How a nanobody's side chains meet one face of an NTF2-family protein

The target is a nuclear transport factor 2 family protein from Alteromonas, and the binder is a nanobody. The patch it covers is mixed. In the middle, strands offer small residues, Ala57 and Ala58, beside the polar Thr60, Asn84 and Ser86. On one side, a helix and the turn after it bring Glu12, Gln13, His15 and Lys16. On the other, a loop runs from Pro91 through Thr92 and Lys93 to Leu94, with the positive Arg88 close by.

Target sequence: MHPVDEFCKYFEQFHKSPSENLRKFYTKDVEFIDPMNHLRGLAEINAYFTKFNEKVAACTFDIFSVDKCLNKEHDSYYISWTINLSLRSDPTKLIQSDGVTHLKVNKTGIFYHRDYFDVGQLVYENIPLLKWIIKAIKTRLRDT

Starting nanobody: EVQLVESGGGLVQAGGSLRLSCVASGITFKNVFMAWYRQPPGNERDWVATIFPGDTYYADSVKGRFTVSRDNAKNTLYLQMNSLEPEDTATYYCWDLIRKIWGQGTLVTVSS

In silico complex, binder last:
């Protein structure tokens, strides 16, 4: 199965996906970037995903498109999605946000992963990812 | 168009059981984010239970007596209600957390 297909399968039911499956699509030294994090390698990614999932009742991604861009050095993919996120602390609420993931793929797998998502759709909900962003902004505004 | 239709309500004596159904049309059950709520006569709508992919959560007042289940082939969510009490009298609604739609409701009356 192509690494991008394995990637999509993993993230469609993210909270239920076993950590050993990361090796099916990521390279050993994959670079992972999202608004909160810049991680390198499977160990750091697994630690991050594990920590995230400790607070999660459910997390799935609805994938709308997978767009391939040809490149002479590597293949690039853009994946458009909506996250469906519920926290264990409030099983009556569902948090949704749209986003895009940029993947770069070589012969051994996905070596670059960068998430872009709509922070505005998440701002009014107190979730771990947004809490980090808000705290960082408040700290900068207070100290400068 | 997505619609939710509840059924299975009725009159039951205290200690009895009922099974409610919520049939979804216009969607396919794959990653289900749905809930049961109830509205007692003259009162606000109260959360009863939520089902997520892989897990289910219950309000304390119904834990141990009510069970949520699903049949993906029939696009149907169930609420099995056991050991019913007069306080369980309400109109029961299903709620789709993703699409933010309510069903029409089904009335449950528990007599003493």
């Amino acid at each position: 199965m192509h690494p991008v297909d394995e990637f999509c399968k993993y993230f469609e039911q993210f909270h239920k996906s076993p950590s050993e499956n990361l090796r099916k699509f990521y390279t050993k030294d994959v670079e992972f970037i999202d608004p909160m994090n810049h991680l390198r390698g499977l160990a750091e990614i697994n630690a991050y995903f594990t920590k995230f999932n400790e607070k999660v009742a459910a997390c799935t991604f609805d994938i709308f498109s997978v767009d391939k861009c040809l490149n002479k050095e590597h293949d690039s993919y853009y994946i458009s999605w909506t996250i469906n996120l519920s926290l264990r602390s409030d099983p009556t609420k569902l948090i949704q946000s749209d986003g895009v993931t940029h993947l770069k793929v070589n012969k051994t797998g996905i070596f670059y992963h960068r998430d872009y998502f709509d922070v505005g759709q998440l701002v009014y909900e107190n979730i771990p990812l947004l809490k980090w962003i808000i705290k960082a902004i408040k700290t900068r505004l207070r100290d400068t | 168009e997505v619609q939710l239709v509840e059924s299975g309500g009725g009159l039951v004596q205290a200690g009895g059981s009922l099974r409610l159904s919520c049939v979804a049309s216009g969607i396919t059950f794959k990653n289900v984010f749905m809930a049961w709520y109830r509205q007692p006569p003259g009162n606000e709508r109260d959360w009863v239970a939520t089902i997520f992919p892989g897990d289910t959560y219950y309000a304390d007042s119904v834990k141990g007596r009510f069970t949520v289940s699903r049949d993906n082939a029939k696009n149907t969510l169930y609420l099995q209600m056991n050991s019913l009490e007069p306080e369980d009298t309400a109109t029961y609604y299903c709620w789709d957390l993703i699409r933010k739609i309510w069903g029409q409701g089904t009335l449950v009356t528990v007599s003493s």

Residues are numbered sequentially along each chain. In the starting model, CDR1 places Asn31 by Gln13 and Thr60, and Phe33 over the central strands. CDR2 supplies Thr50, Phe52, Pro53 and Tyr57, CDR3 supplies Leu97 and Ile98 against Leu94, and the framework residue Trp47 rests on Pro91 and Thr92.

The structures and binding outcomes here are all computed, not measured, and only experiments could confirm them. Each mutant is built on the baseline, meaning the best design so far, and replaces it only if it is predicted to bind better.

Assess whether Y57H, a swap in CDR2, damages binding to the target.

Prediction: It does; binding suffers, and the baseline stays. Tyr57 lies against the target's Ala57 and Pro91, while His57 keeps only Pro91. Histidine is smaller and more polar, which probably suits this largely nonpolar spot less well.

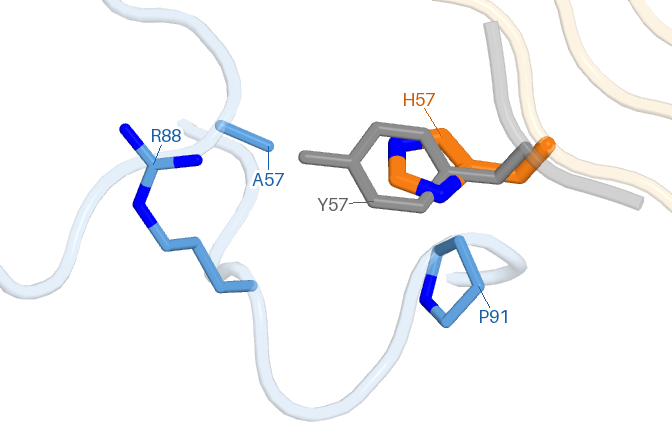
Y57H, with the old side chain in gray, the new one in orange and the target's Ala57, Arg88 and Pro91 in blue. In every panel, a dashed line is a polar contact in that particular model; the text follows the consensus of the predictions, so the two can differ.

Would L97Y, in CDR3, help or hurt the interaction with the target?

Prediction: Hurt, and badly; the baseline stays. Leu97 sits on the target's Leu94, one nonpolar side chain against another. With Tyr97 the model no longer settles on a reliable placement, so there are no new contacts to interpret. The larger, rigid ring may simply not fit here.

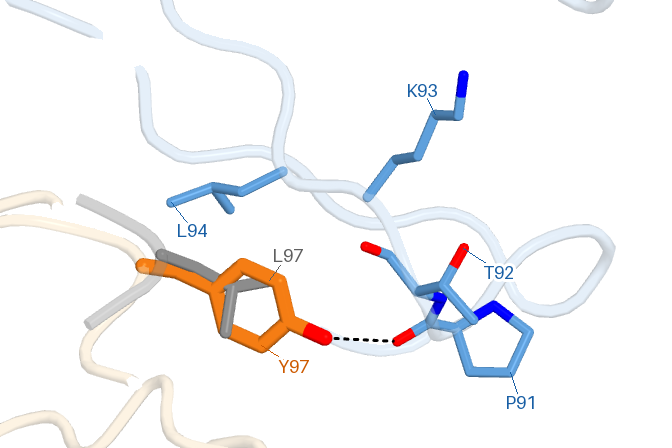
L97Y, near the target's Pro91, Thr92, Lys93 and Leu94.

Predict the direction in which N31E, in CDR1, shifts affinity for the target.

Prediction: Steeply downward; the baseline stays. Asn31 hydrogen-bonds to the target's Gln13 and touches Thr60. Glu31 keeps the bond to Gln13 but loses Thr60. The swap also adds a negative charge near the target's Glu12, and repulsion between the two is a likely cost.

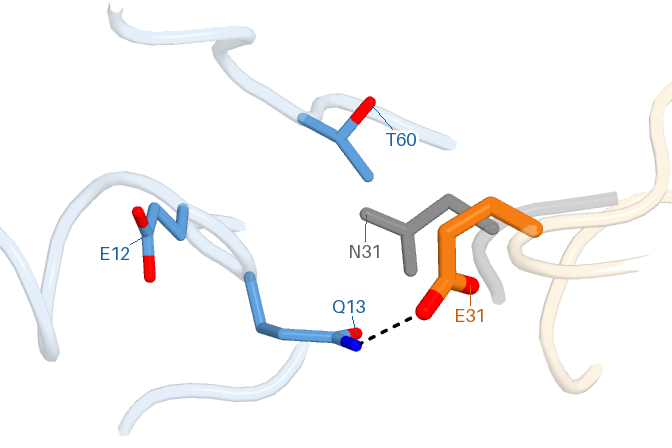
N31E, near the target's Glu12, Gln13 and Thr60.

I only have budget for variants that improve binding. Does K30H, also in CDR1, qualify?

Prediction: It doesn't; binding is flat, and the baseline stays. Lys30 makes only a marginal contact with the target's Glu12, and His30 makes no lasting one. With so little there to begin with, little seems to be lost.

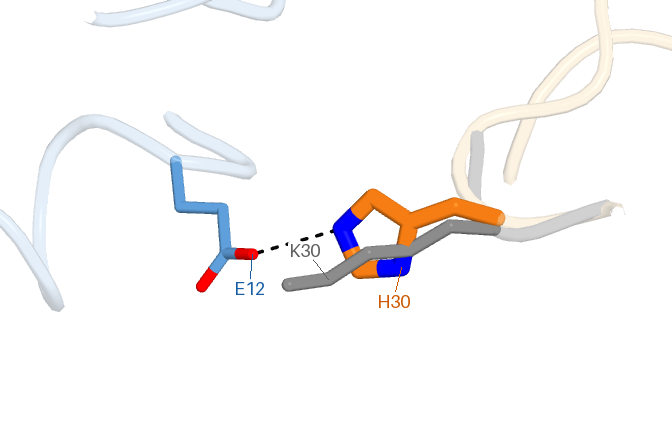
K30H, near the target's Glu12.

Relative to the baseline, is the N31K mutant a tighter or a looser binder of the target?

Prediction: Neither; affinity roughly matches, and the baseline stays. Lys31 gives up the hydrogen bond to Gln13 but keeps Thr60. It also reaches Glu12, the backbone of Glu12 and Phe61, and Asp62, with which it forms a salt bridge. A positive charge suits these acidic neighbors, and the gains probably offset the lost bond.

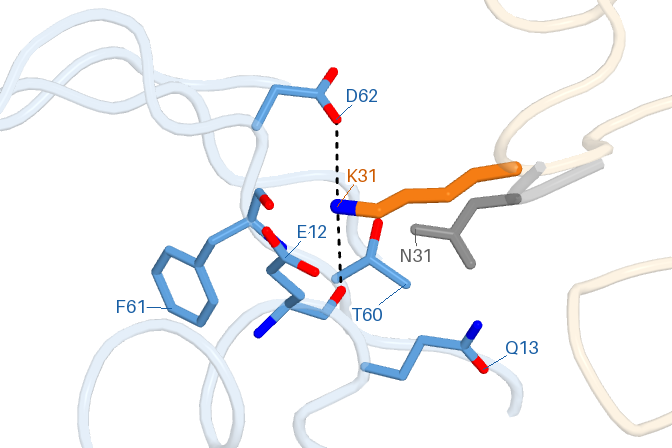
N31K, near the target's Glu12, Gln13, Thr60, Phe61 and Asp62.

After T50F, in CDR2, does the binder bind the target more or less avidly?

Prediction: Much less avidly, it seems; the baseline stays. The side chain of Thr50 hydrogen-bonds to the backbone of the target's Pro91. Phenylalanine cannot make that bond and is far bulkier, and the model finds no dependable placement for the mutant. Size is a plausible culprit, though the lost bond could matter too.

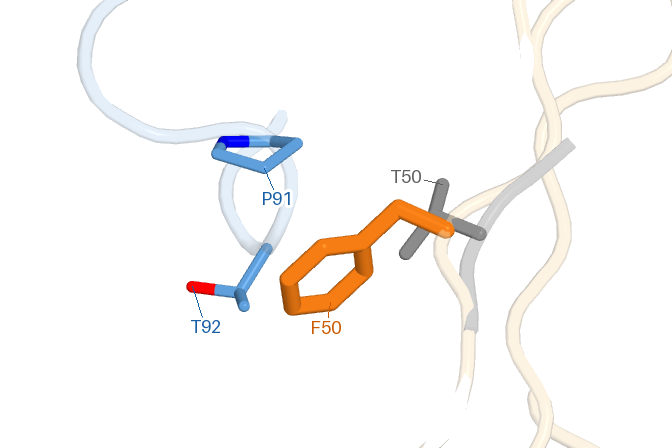
T50F, laid onto the earlier design's pose, near the target's Pro91 and Thr92.

Assess whether N31M damages binding to the target.

Prediction: It does; binding suffers, and the baseline stays. Met31 holds on to neither Gln13 nor Thr60, and the neighboring Phe33 loses its own contact with Thr60. Methionine's nonpolar side chain cannot replace asparagine's hydrogen bond, which probably counts in this polar corner.

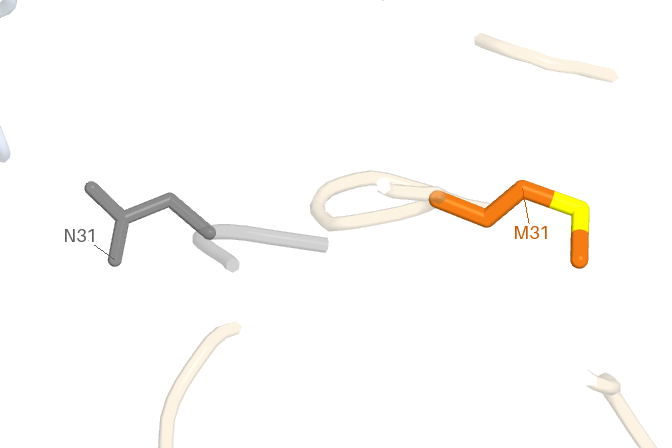
N31M, with the old binder laid onto the new pose and no target residue close enough to be drawn.

Would the combined swaps N31Y, T50V and Y57W help or hurt the interaction with the target?

Prediction: Neither, really; the baseline stays. Tyr31 has no lasting contact with the target. Val50 loses the hydrogen bond to Pro91 but lies against Pro91 and Thr92, and Trp57 keeps Ala57 and Pro91 while adding Arg88. Elsewhere, Phe33 loses Ala58 and Trp47 loses Pro91. Gains and losses may cancel, but the three swaps cannot be judged separately.

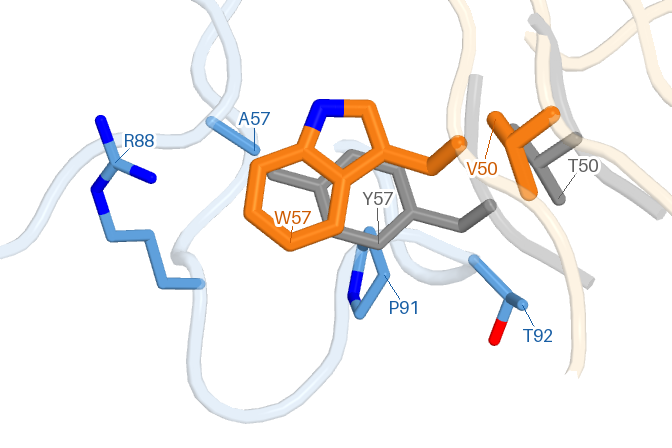
Y57W and T50V, near the target's Ala57, Arg88, Pro91 and Thr92.

Predict the direction in which Y57L shifts affinity for the target.

Prediction: Neither direction; affinity is likely unchanged, and the baseline stays. Leu57 keeps Pro91 and loses Ala57, exactly as His57 did, yet here the loss seems to cost nothing. The difference may lie in polarity, since leucine is nonpolar and histidine is not.

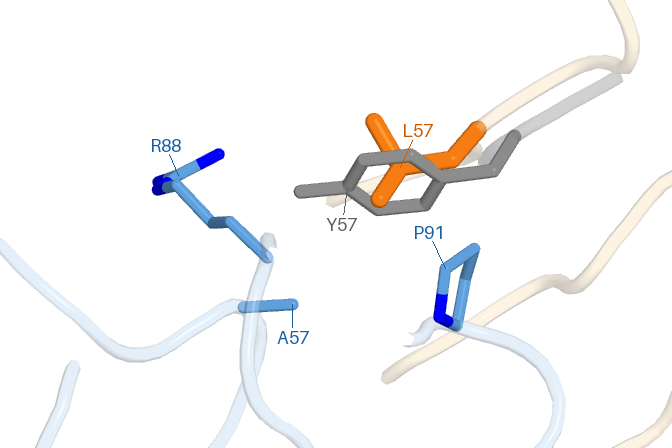
Y57L, near the target's Ala57, Arg88 and Pro91.

I only have budget for variants that improve binding. Does L97M qualify?

Prediction: It qualifies; binding goes up, and this mutant becomes the baseline. Leu97 touches only Leu94, whereas Met97 touches Thr92, Lys93 and Leu94. Methionine stays nonpolar but is longer and more flexible, which probably lets it cover more of the loop.

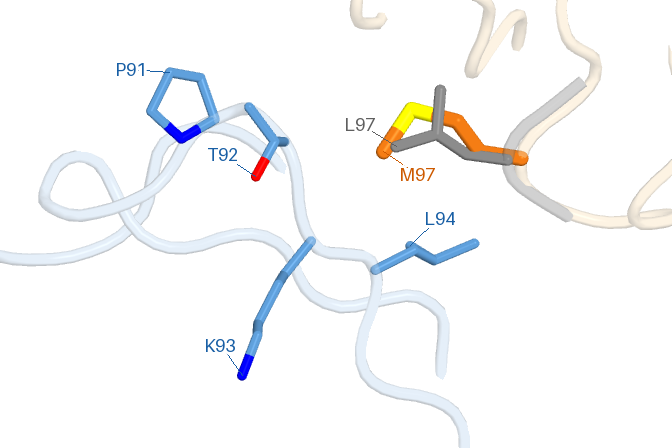
L97M, near the target's Pro91, Thr92, Lys93 and Leu94.

Relative to the new baseline, is the F52V mutant, changed in CDR2, a tighter or a looser binder of the target?

Prediction: Tighter; it becomes the baseline. Phe52 spans Ala57, Ala58, Ser86 and Pro91, while Val52 keeps just the two alanines. Its neighbors take up the rest: Phe33 now meets Ser86, Thr50 packs against Pro91 and Ile98 reaches Asn84. A smaller side chain may let the surrounding residues settle closer.

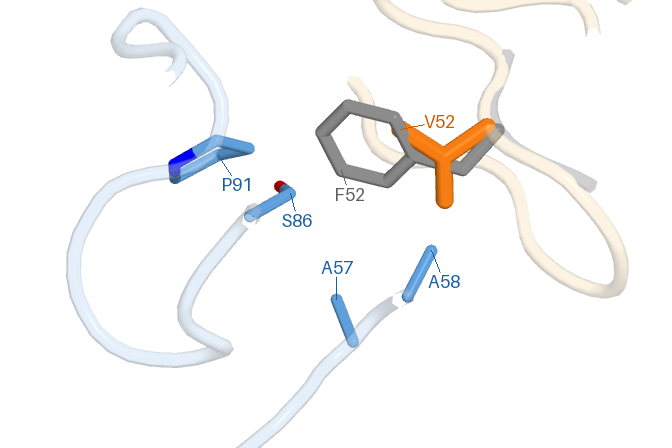
F52V, near the target's Ala57, Ala58, Ser86 and Pro91.

After P53Y, in CDR2, does the binder bind the target more or less avidly?

Prediction: Far less avidly, it seems; the baseline stays. Pro53 hydrogen-bonds to the target's His15 through its own backbone and rests on Ala58. Tyr53 touches more residues, His15, Lys16, Ala58 and Thr60, but that backbone bond is gone, as is Asn31's bond to Gln13. The extra contacts evidently don't make up for it in the prediction, perhaps because the bulky ring disturbs the fit.

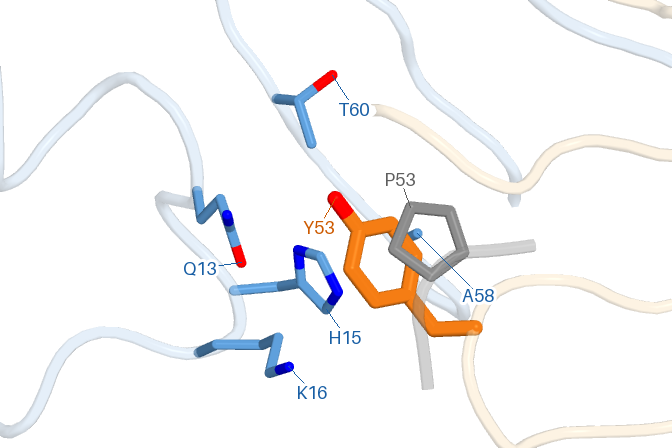
P53Y, near the target's Gln13, His15, Lys16, Ala58 and Thr60.

Assess whether the combined swaps F33Y, Y57F and I98G damage binding to the target.

Prediction: They don't; binding improves, and this mutant becomes the baseline. Tyr33 keeps Ala58, Asn84, Ser86 and Leu94, and trades packing on Thr60 for a hydrogen bond to it. Phe57 still covers Ala57 and Pro91. Gly98 gives up most of what Ile98 had, leaving faint contact with Leu94 and Gln96. The new hydrogen bond is an attractive explanation, but the swaps came together and none can claim the gain.

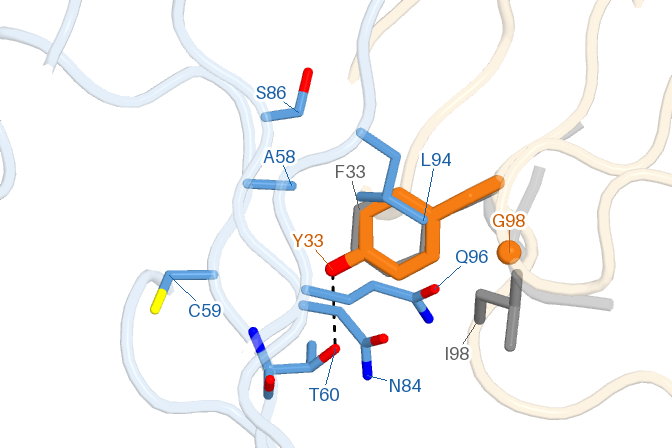
F33Y and I98G, near the target's Ala58, Cys59, Thr60, Asn84, Ser86, Leu94 and Gln96.

Would P53K help or hurt the interaction with the target?

Prediction: Hurt, severely; the baseline stays. Pro53 now rests on both Ala58 and Thr60 and keeps its backbone bond to His15. For Lys53 the model gives no trustworthy placement. A long, charged side chain is probably a poor match for a spot beside Ala58, with the positive Lys16 nearby.

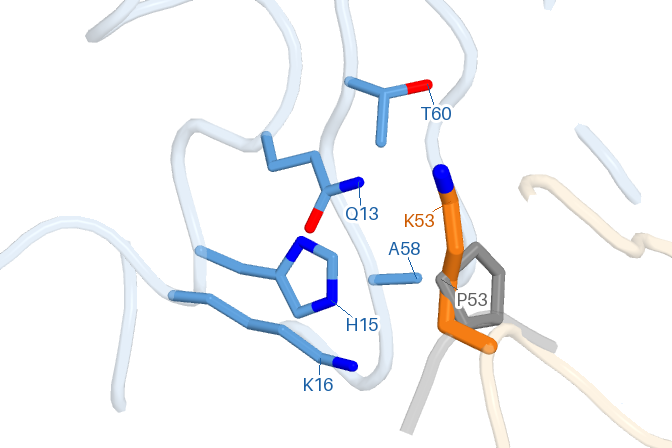
P53K, near the target's Gln13, His15, Lys16, Ala58 and Thr60.

Predict the direction in which the combined swaps N31K, P53Y and G98N shift affinity for the target.

Prediction: Sharply downward; the baseline stays. Lys31 finds no lasting partner this time. Tyr53 spreads over Gln13, His15, Lys16, Ala58 and Thr60 but again lacks the backbone bond to His15. Asn98 packs against Leu94, Tyr33 gains a bond to the backbone of Asn84, and Val52 loses Ala57. P53Y also did badly alone, so it is a likely contributor, though the shares remain unknown.

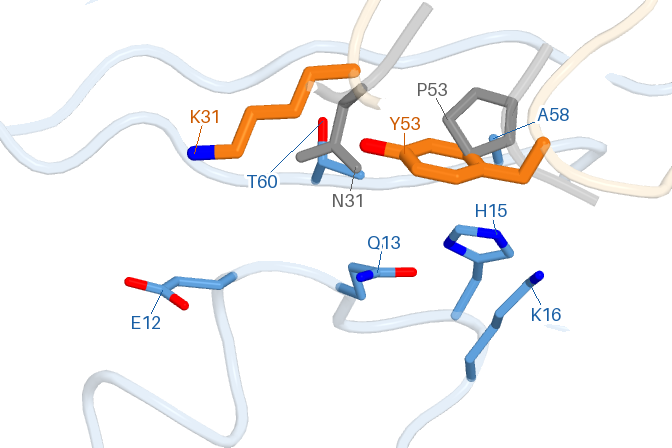
P53Y and N31K, near the target's Glu12, Gln13, His15, Lys16, Ala58 and Thr60.

I only have budget for variants that improve binding. Does T50W qualify?

Prediction: It doesn't; binding goes down by a wide margin, and the baseline stays. Thr50 both bonds to the backbone of Pro91 and packs against that residue. As with phenylalanine, the model cannot place the mutant reliably. Another large aromatic ring probably asks for more room than there is.

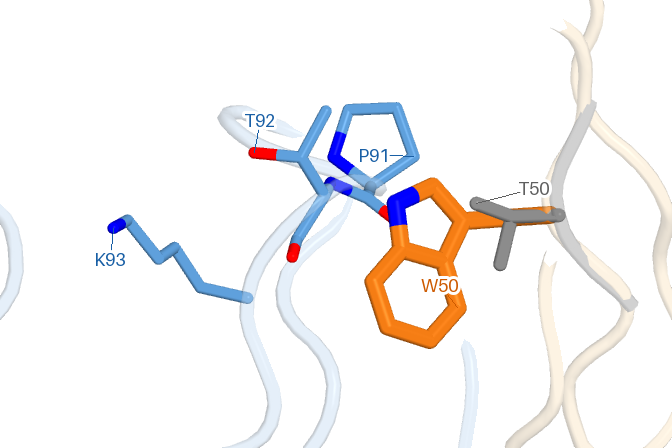
T50W, laid onto the earlier design's pose, near the target's Pro91, Thr92 and Lys93.

Relative to the baseline, is the P53V mutant a tighter or a looser binder of the target?

Prediction: Looser; the baseline stays. Val53 still touches His15 and Ala58 but loses Thr60 and the backbone bond to His15. Val52 gains Ser86 while Tyr33 loses it. Valine is small and nonpolar like proline, so the missing hydrogen bond is a reasonable suspect.

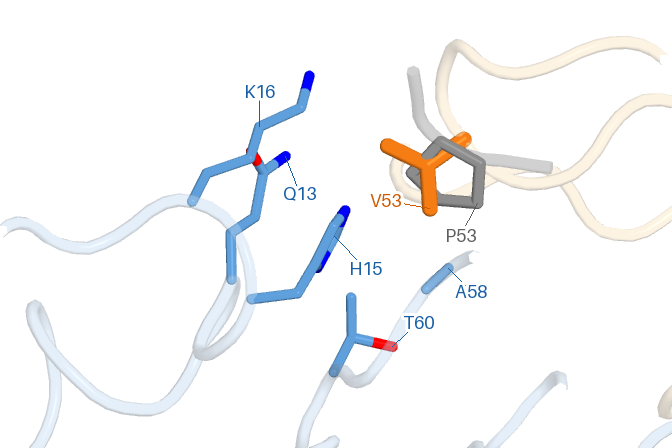
P53V, near the target's Gln13, His15, Lys16, Ala58 and Thr60.

The best design overall is therefore the mutant that gained F33Y, Y57F and I98G on top of L97M and F52V. It is predicted to bind far better than the starting nanobody.

Final nanobody: EVQLVESGGGLVQAGGSLRLSCVASGITFKNVYMAWYRQPPGNERDWVATIVPGDTFYADSVKGRFTVSRDNAKNTLYLQMNSLEPEDTATYYCWDMGRKIWGQGTLVTVSS

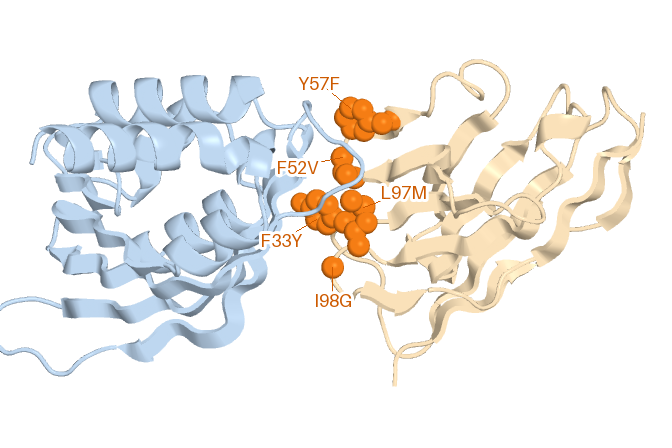
The whole final complex, with the target in pale blue, the binder in pale orange and the side chains that differ from the start as orange spheres.

What does this target want from a binder? At position 50, the predictions favor a small side chain: threonine bonds to Pro91's backbone, valine was tolerated in a combination, and large aromatics fared very badly. At 52, compact valine is favored over phenylalanine against Ala57 and Ala58. At 53, proline is favored over everything tried, and each modelled replacement lacks its backbone bond to His15.

Position 57 favors a nonpolar or aromatic side chain over Ala57 and Pro91, with histidine the one to avoid. Position 97 favors a flexible, nonpolar one along Thr92 to Leu94, methionine above leucine, and not tyrosine. At 31, asparagine serves well beside Gln13 and Thr60. Lysine matched it alone, but glutamate and methionine did not. Tyrosine at 33 and glycine at 98 belong to the best design, though their separate effects are untested. So are those of Trp47, on Pro91 and Thr92, and Asp55, which forms a salt bridge with Arg88 in the final model; both look worth keeping.

More contacts did not always mean a better prediction. Side chains that fit the space and keep the key hydrogen bonds are the safer choice here.